Interviewer: The target is the PNT domain of human ETS-related transcription factor Elf-3: NPQMSLEGTEKASWLGEQPQFWSKTQVLDWISYQVEKNKYDASAIDFSRCDMDGATLCNCALEELRLVFGPLGDQLHAQLRDLTSSS

The starting design is an 85-residue minibinder: MFEGMSKKEKKAELKDVKRRLVNAIEFFRALTEMSLSKYNAAKAAGSEEAIAIAERYQRYKKAYLAQHKGLIEDIKELKELIAAA

Backbone model:
């Protein structure tokens, strides 16, 4: 029965939250989703710069996202703008 | 190659590389925990996705280990250059 309500919370931890308020775990879950969705090469990601919460992520310029995530950075930047615009 | 940096610049770089190593370790620890959780859920559901999750995790691990090694090598080189200056 749909009143269990677990599907909404467990479907994606970041859903319904503004990106600037995401915890580090929510950011990680979202990045993993983007990597899997786009079949991205993990070797292009700079692991030393990925440990950030949503506030830090949202303060990244496009150039910084490209440095950390390589070509995926453009996708992440666009998605963050869409998520903050559609709130 | 850090040899073109001043001693002050090398010390600042060493501090930065140490911070980056900690960040890489913490990020990969979280990724491992998340990947295990997703793997266990897929396996409990009898889903073939568990295999794909495991394969993706191994690619992340390979990338992480290479970057971890590079950061460690950078720290060692910077320490040696600072001591020689």
């Amino acid at each position: 029965n749909p009143q269990m309500s677990l599907e909404g919370t467990e479907k994606a931890s970041w859903l319904g939250e503004q990106p600037q308020f995401w915890s580090k775990t929510q950011v990680l879950d979202w990045i993993s989703y983007q990597v899997e969705k786009n079949k991205y090469d993990a070797s292009a990601i700079d692991f030393s710069r990925c440990d950030m919460d949503g506030a830090t992520l949202c303060n990244c310029a496009l150039e910084e996202l490209r440095l950390v995530f390589g070509p995926l950075g453009d996708q992440l930047h666009a998605q963050l703008r869409d998520l903050t615009s559609s709130s | 190659m850090f040899e073109g940096m001043s001693k002050k610049e090398k010390k600042a770089e060493l501090k930065d590389v140490k911070r980056r190593l900690v960040n890489a370790i913490e990020f990969f620890r979280a990724l491992t925990e998340m990947s295990l959780s997703k793997y266990n859920a897929a396996k409990a559901a009898g889903s073939e996705e568990a295999i794909a999750i495991a394969e993706r995790y191994q690619r992340y691990k390979k990338a992480y280990l290479a970057q971890h090694k590079g950061l460690i090598e950078d720290i060692k080189e910077l320490k040696e250059l600072i001591a020689a200056a």

Where do they meet?

Designer: Two binder helices cover the target's hydrophobic Leu28 and Phe47 and polar neighbours such as Asp29, Ser32, Glu36 and Ser48. Every structure and outcome here is a computed prediction, with nothing measured in a lab. Each step mutates the current lead, meaning the best binder so far.

Interviewer: How would binding shift if the binder took on Met34 to Arg?

Designer: It would probably strengthen, so this becomes the current lead. On the first helix, Met34 lies against the target's Leu28, Asp29 and Ser32. The pose shifts, and Arg meets the target's Ser32, Tyr33 and Glu36. A long, positive side chain plausibly suits this acidic edge.

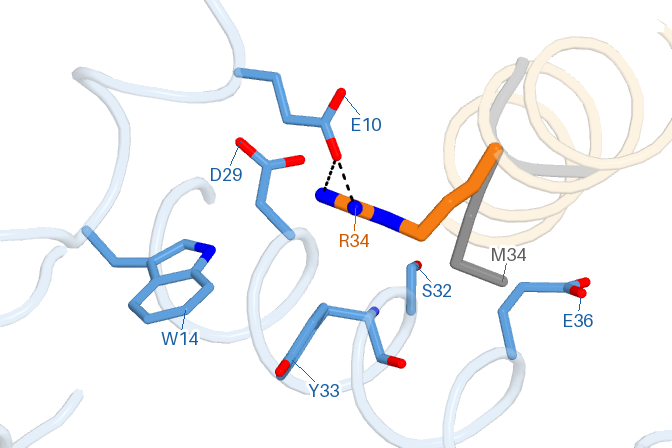
Met34 to Arg near target Asp29, Ser32, Tyr33 and Glu36, with the old binder laid onto the new pose, the old side chain gray, the new orange and target residues blue. The close-ups each come from a single predicted structure, whose polar contacts are dashed; only those that persist from model to model count as bonds in the text.

Interviewer: Do Lys11 to Glu, Phe28 to Met and Ile53 to Val reduce binding?

Designer: No, predicted binding increases, and all three carry forward. Met28 rests against target Phe47, which Phe28 only grazes, perhaps because a flexible chain fits better. Val53 brushes target Glu36 and position 11 makes no lasting contact, but no mutation can take sole credit.

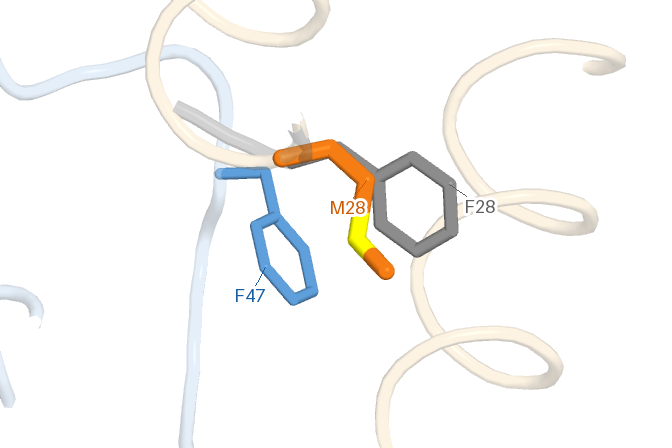
Phe28 to Met beside target Phe47.

Interviewer: Does Arg29 to Asn give better affinity than the current lead has?

Designer: No, poorer predicted affinity, so Arg stays. Neither side chain steadily touches the target, so direct contacts don't explain it. Asn may destabilize the helix.

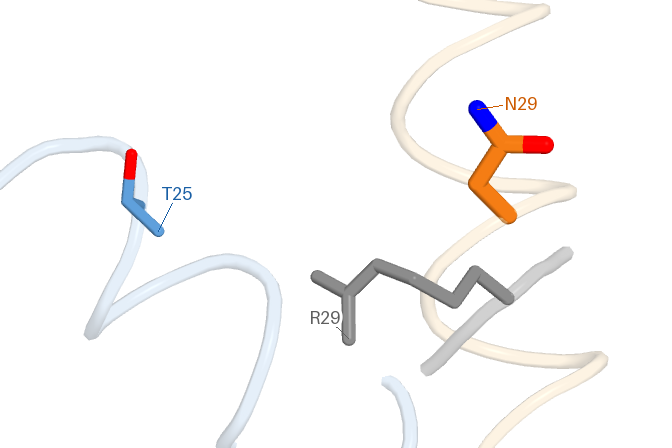
Arg29 to Asn, shown with target Thr25.

Interviewer: What's the verdict on Phe27 to Leu, Ala30 to Val and Leu31 to Tyr?

Designer: Unfavorable: much weaker predicted binding. Leu27 keeps the target's Leu28 and Phe47 but trades Ile31 and Ile45 for Cys50. Val30 adds target Asp29, while Tyr31 leaves target Phe47 and hydrogen-bonds to Glu36. Losing the ring at 27 may outweigh the additions.

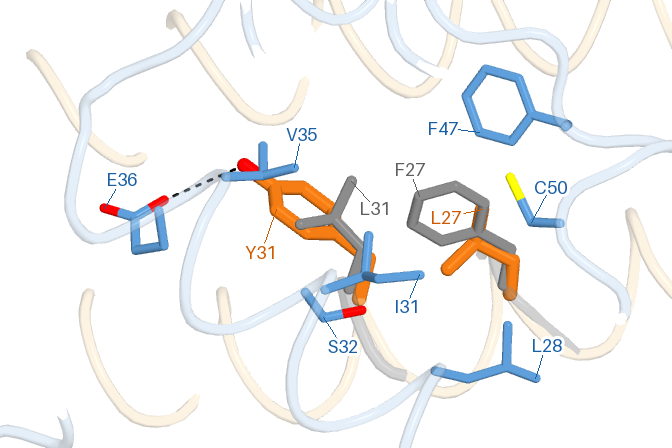
Phe27 to Leu and Leu31 to Tyr, with target Leu28, Ile31, Glu36 and Phe47.

Interviewer: Are Lys10 to Leu, Leu31 to Tyr and Tyr60 to Phe harmful or helpful to the complex?

Designer: Very harmful, the prediction says. The pose shifts, taking position 31 from the target's Ser32, Val35 and Phe47 to its Leu28. On the second helix, Phe60 lacks the hydroxyl that bonds to the target backbone at Val35 and Tyr40. Position 10 stays off the interface.

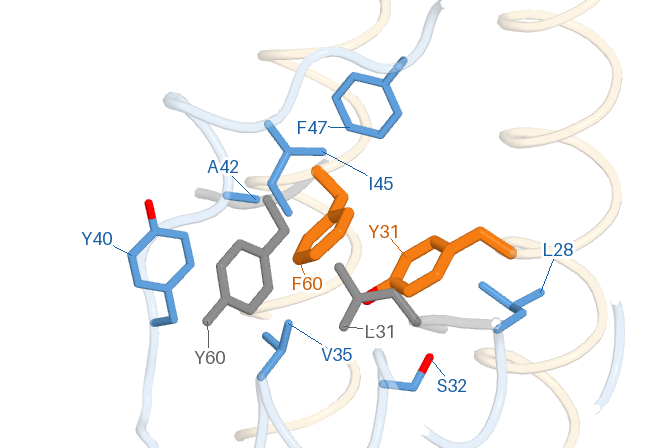
Tyr60 to Phe and Leu31 to Tyr, with target Leu28, Val35, Tyr40 and Phe47.

Interviewer: Do Ala30 to Val, Leu31 to Tyr and Tyr60 to Phe weaken or strengthen binding?

Designer: They slightly strengthen it in the model, giving a new current lead. Val30 touches the target's Asp29 as well as Leu28, and Tyr31 hydrogen-bonds to target Glu36. Phe60 gives up the backbone bonds but reaches target Phe47. Each mutation also appears in a much poorer combination, so their value seems to depend on their company.

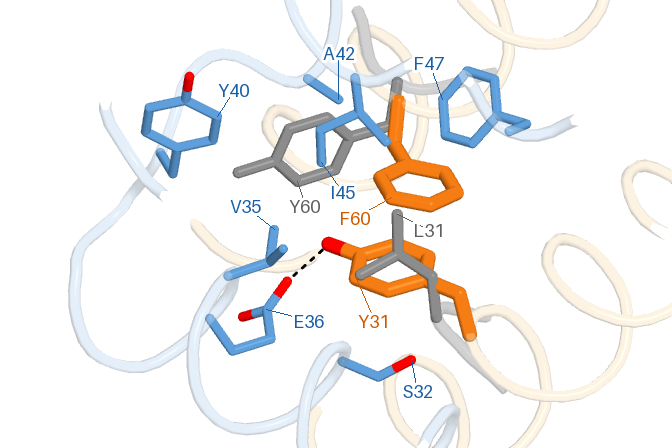
Tyr60 to Phe and Leu31 to Tyr, with target Val35, Glu36, Ala42 and Phe47.

Interviewer: How would binding shift with Arg19 to Tyr, Arg20 to Ala and Ala63 to Leu?

Designer: It would likely weaken greatly, and no reliable pose emerges. In the current lead, Arg19 forms a salt bridge with target Asp51, Arg20 hydrogen-bonds to target Ser48, and Ala63 sits against target Ser43 and Phe47. Lost polar contacts or crowding could be responsible.

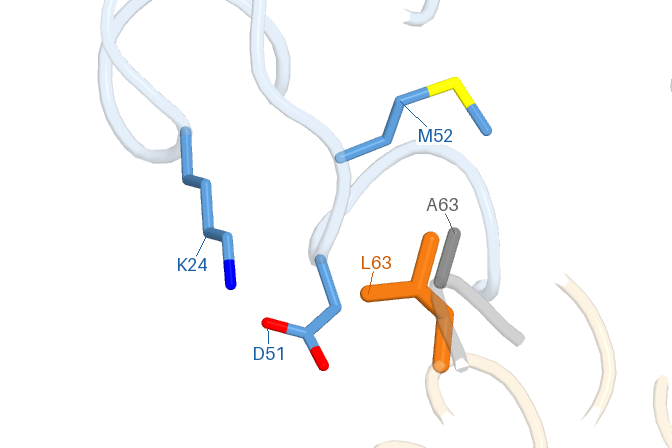
Ala63 to Leu, the old binder laid onto the new pose, with target Lys24, Asp51 and Met52.

Interviewer: Do Gly4 to Ser, Phe27 to Leu and Val30 to Ala reduce binding?

Designer: Yes, predicted binding falls sharply. Leu27 still reaches the hydrophobic patch, but Ala30 only skims the target where Val30 rests on its Leu28 and Asp29. The binder's Arg20 and Asn23 lose their hydrogen bonds to target Ser48. Position 4, in a loop, has no stable contact, so I suspect the smaller side chains.

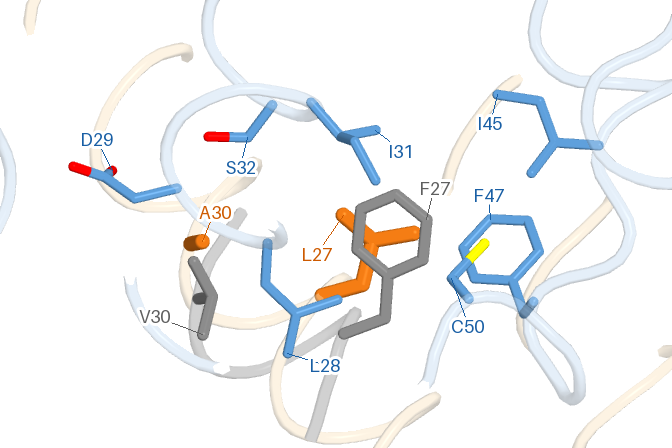
Phe27 to Leu and Val30 to Ala, with target Leu28, Asp29, Ile31 and Phe47.

Interviewer: Do Arg20 to Glu, Val53 to Thr and Ala63 to Trp improve on the current lead's affinity?

Designer: No, expected affinity is far poorer, and the binder's placement is uncertain. Glu might seem a better neighbour for target Arg49, but Arg20 packs there despite the like charge and bonds to target Ser48. Trp may also overfill Ala63's space. Val53 has only a glancing contact to lose.

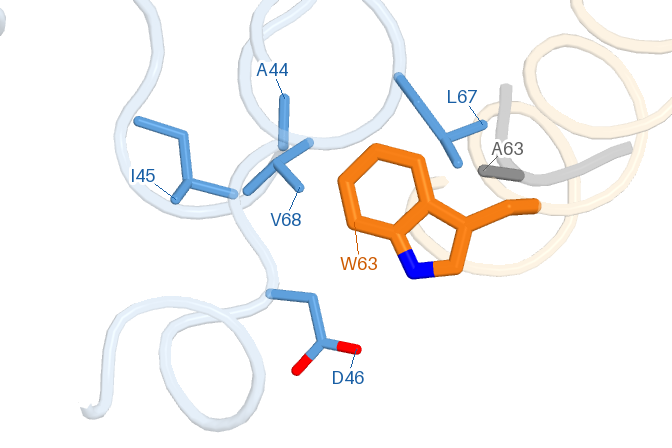
Ala63 to Trp, the old binder laid onto the new pose, with target Ile45, Asp46 and Leu67.

Interviewer: What's the verdict on Val22 to Gly, Phe27 to Leu and Tyr31 to Lys?

Designer: Unfavorable: far weaker computed binding, with no trustworthy pose to inspect. The binder loses the rings that cover the target's Leu28 and Phe47 and its Val35 and Glu36. Val22 is off the interface, but Gly could loosen the helix.

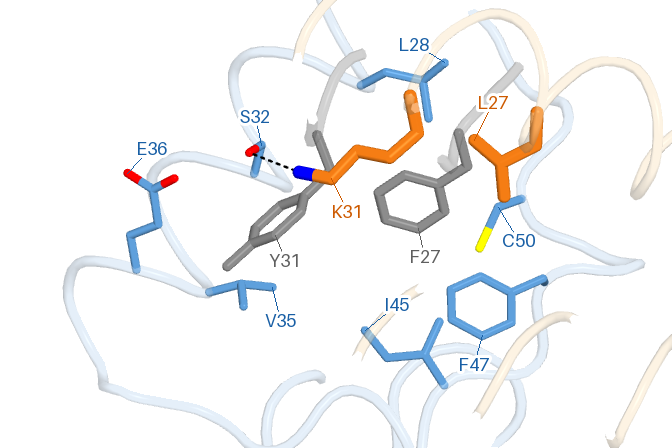
Phe27 to Leu and Tyr31 to Lys, with target Leu28, Val35, Glu36 and Phe47.

Interviewer: Are Glu26 to Phe, Phe27 to Ile and Ala41 to Ser harmful or helpful?

Designer: Very harmful in the model, which cannot place the binder with confidence. Glu26 and Phe27 both lie against target Leu28 in the current lead, while Ala41 has no partner. A ring at 26 may not make up for a shorter, branched chain at 27.

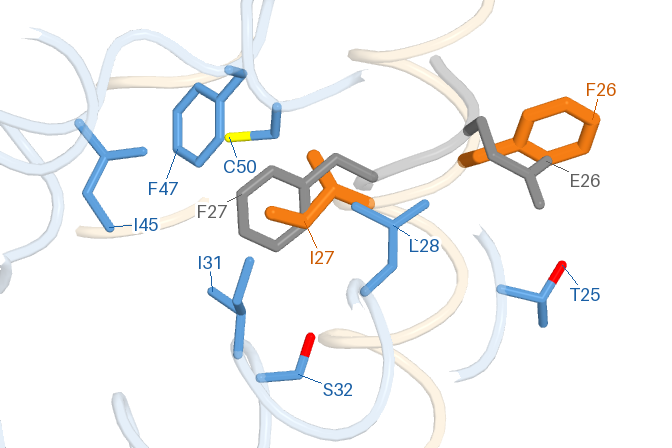
Phe27 to Ile and Glu26 to Phe, with target Thr25, Leu28, Ile31 and Phe47.

Interviewer: Do Arg20 to Glu, Asn23 to Leu and Val53 to Tyr weaken or strengthen binding?

Designer: They are predicted to weaken it greatly, leaving the new contacts uncertain. Asn23 hydrogen-bonds to the target's Asp51 and Ser48 backbone, which a Leu side chain cannot do. With Arg20 also replaced, this polar anchorage probably goes, though Tyr53 could contribute too.

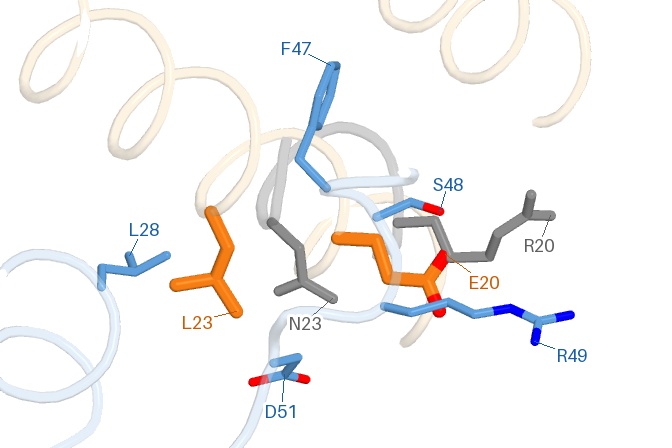
Asn23 to Leu and Arg20 to Glu, with target Ser48, Arg49 and Asp51.

Interviewer: How would binding shift with Arg34 to Asp, Lys38 to His and Tyr64 to Ile?

Designer: It would likely weaken a great deal. Arg34 forms salt bridges with the target's Glu10 and Asp29; Asp loses them and may be repelled. His38 offers target Glu36 a hydrogen bond in place of a salt bridge, while Ile64 keeps contact with target Phe47.

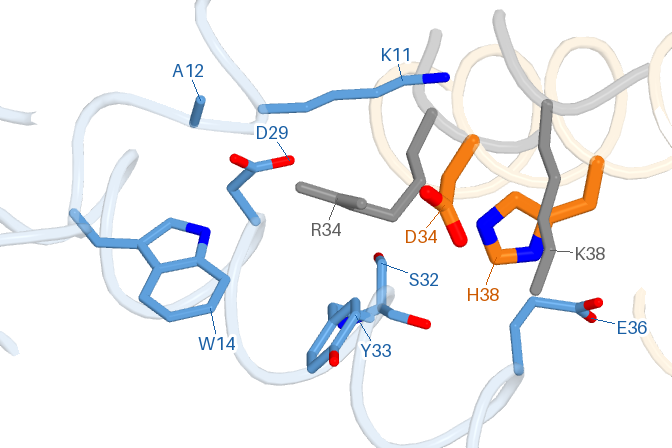
Arg34 to Asp and Lys38 to His, with target Lys11, Asp29, Ser32 and Glu36.

Interviewer: Do Asn23 to His, Phe60 to Met and Gln67 to Val reduce binding?

Designer: Yes, modelled binding drops steeply. His23 bonds to the target backbone at Cys50 and Asp51 instead of Ser48, and Met60 loses target Val35. Val67 cannot reproduce glutamine's hydrogen bonds to the target backbone at Ile45 and Phe47. Any of these could matter.

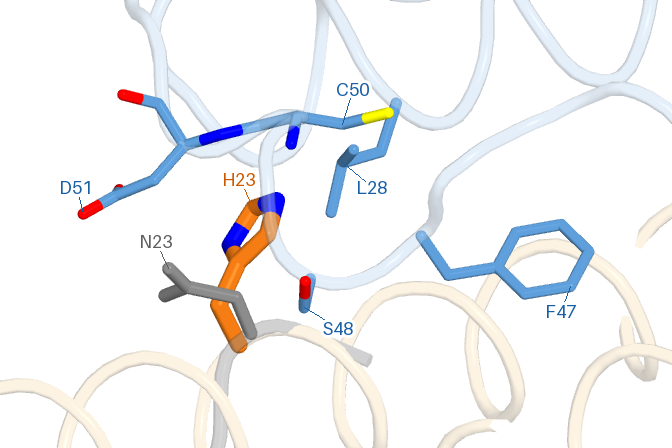
Asn23 to His, with target Ser48, Cys50 and Asp51.

Interviewer: Do Arg34 to Val, Ser37 to Gln and Asp74 to Glu give better affinity than the current lead has?

Designer: No, poorer predicted affinity. Val34 keeps only target Ser32 and forms no salt bridges. Gln37 newly touches target Glu10, and position 74 stays clear. This again suggests that the acidic edge prefers a positive partner.

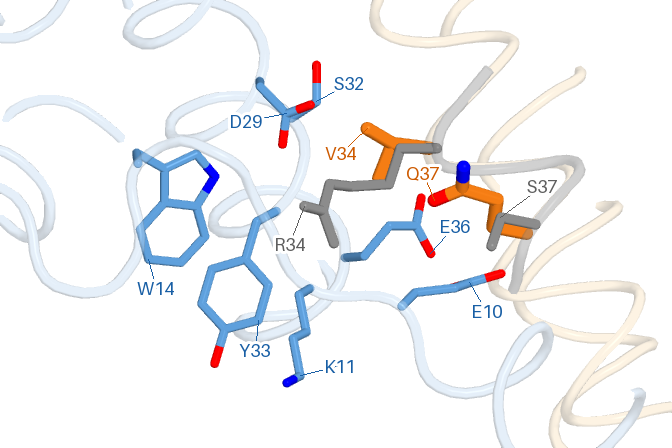
Arg34 to Val and Ser37 to Gln, with target Glu10, Asp29 and Ser32.

Interviewer: What's the verdict on Phe27 to Leu alone?

Designer: Unfavorable: much weaker predicted binding. Leu retains the target's Leu28, Phe47 and Cys50 but loses Ile31. This mutation could account for much of the loss in earlier steps containing it. Since Leu does reach target Ile31 in one of those, the ring's size and shape probably matter more than that particular contact.

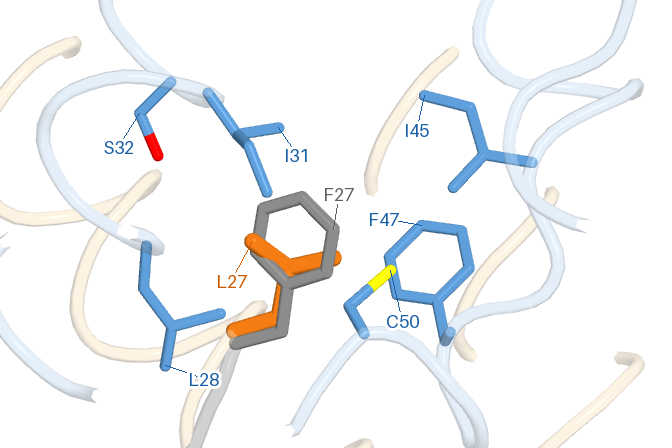
Phe27 to Leu, with target Leu28, Ile31, Phe47 and Cys50.

Interviewer: Which design comes out best?

Designer: The one from step six, predicted to bind far better than the start, with a confidently modelled interface. It carries Lys11 to Glu, Phe28 to Met, Ala30 to Val, Leu31 to Tyr, Met34 to Arg, Ile53 to Val and Tyr60 to Phe.

Its sequence is: MFEGMSKKEKEAELKDVKRRLVNAIEFMRVYTERSLSKYNAAKAAGSEEAIAVAERYQRFKKAYLAQHKGLIEDIKELKELIAAA

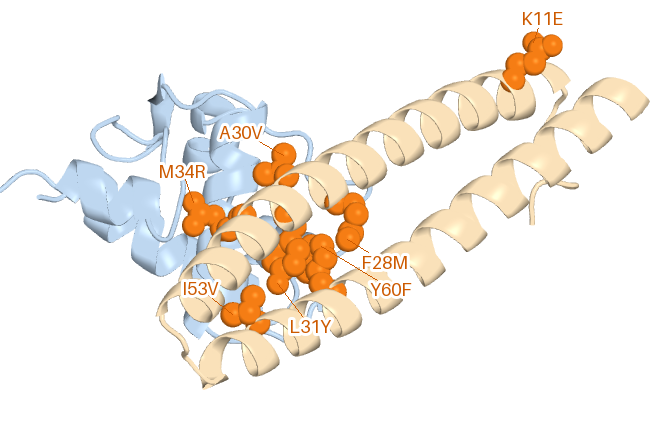
The final complex, target pale blue and binder pale orange, with side chains that differ from the start as orange spheres.

Interviewer: What does this target want from a binder?

Designer: The predictions most clearly favor Phe27 on the target's Leu28, Ile31 and Phe47 patch, and Arg34 by its acidic edge. Single mutations support both, and also favor Arg over Asn at binder position 29, outside the interface.

Evidence from combined mutations is less direct. It favors hydrogen-bonding Arg20, Asn23 and Gln67 along the target loop from Ile45 to Asp51, a small Ala63 beside target Phe47, and a positive Lys38 near target Glu36. The binder's Val30, Tyr31 and Phe60 help slightly as a set. The predictions argue against shrinking position 27, removing the positive charge at 34, adding bulk at 63 or replacing the polar side chains that hold the target's loop.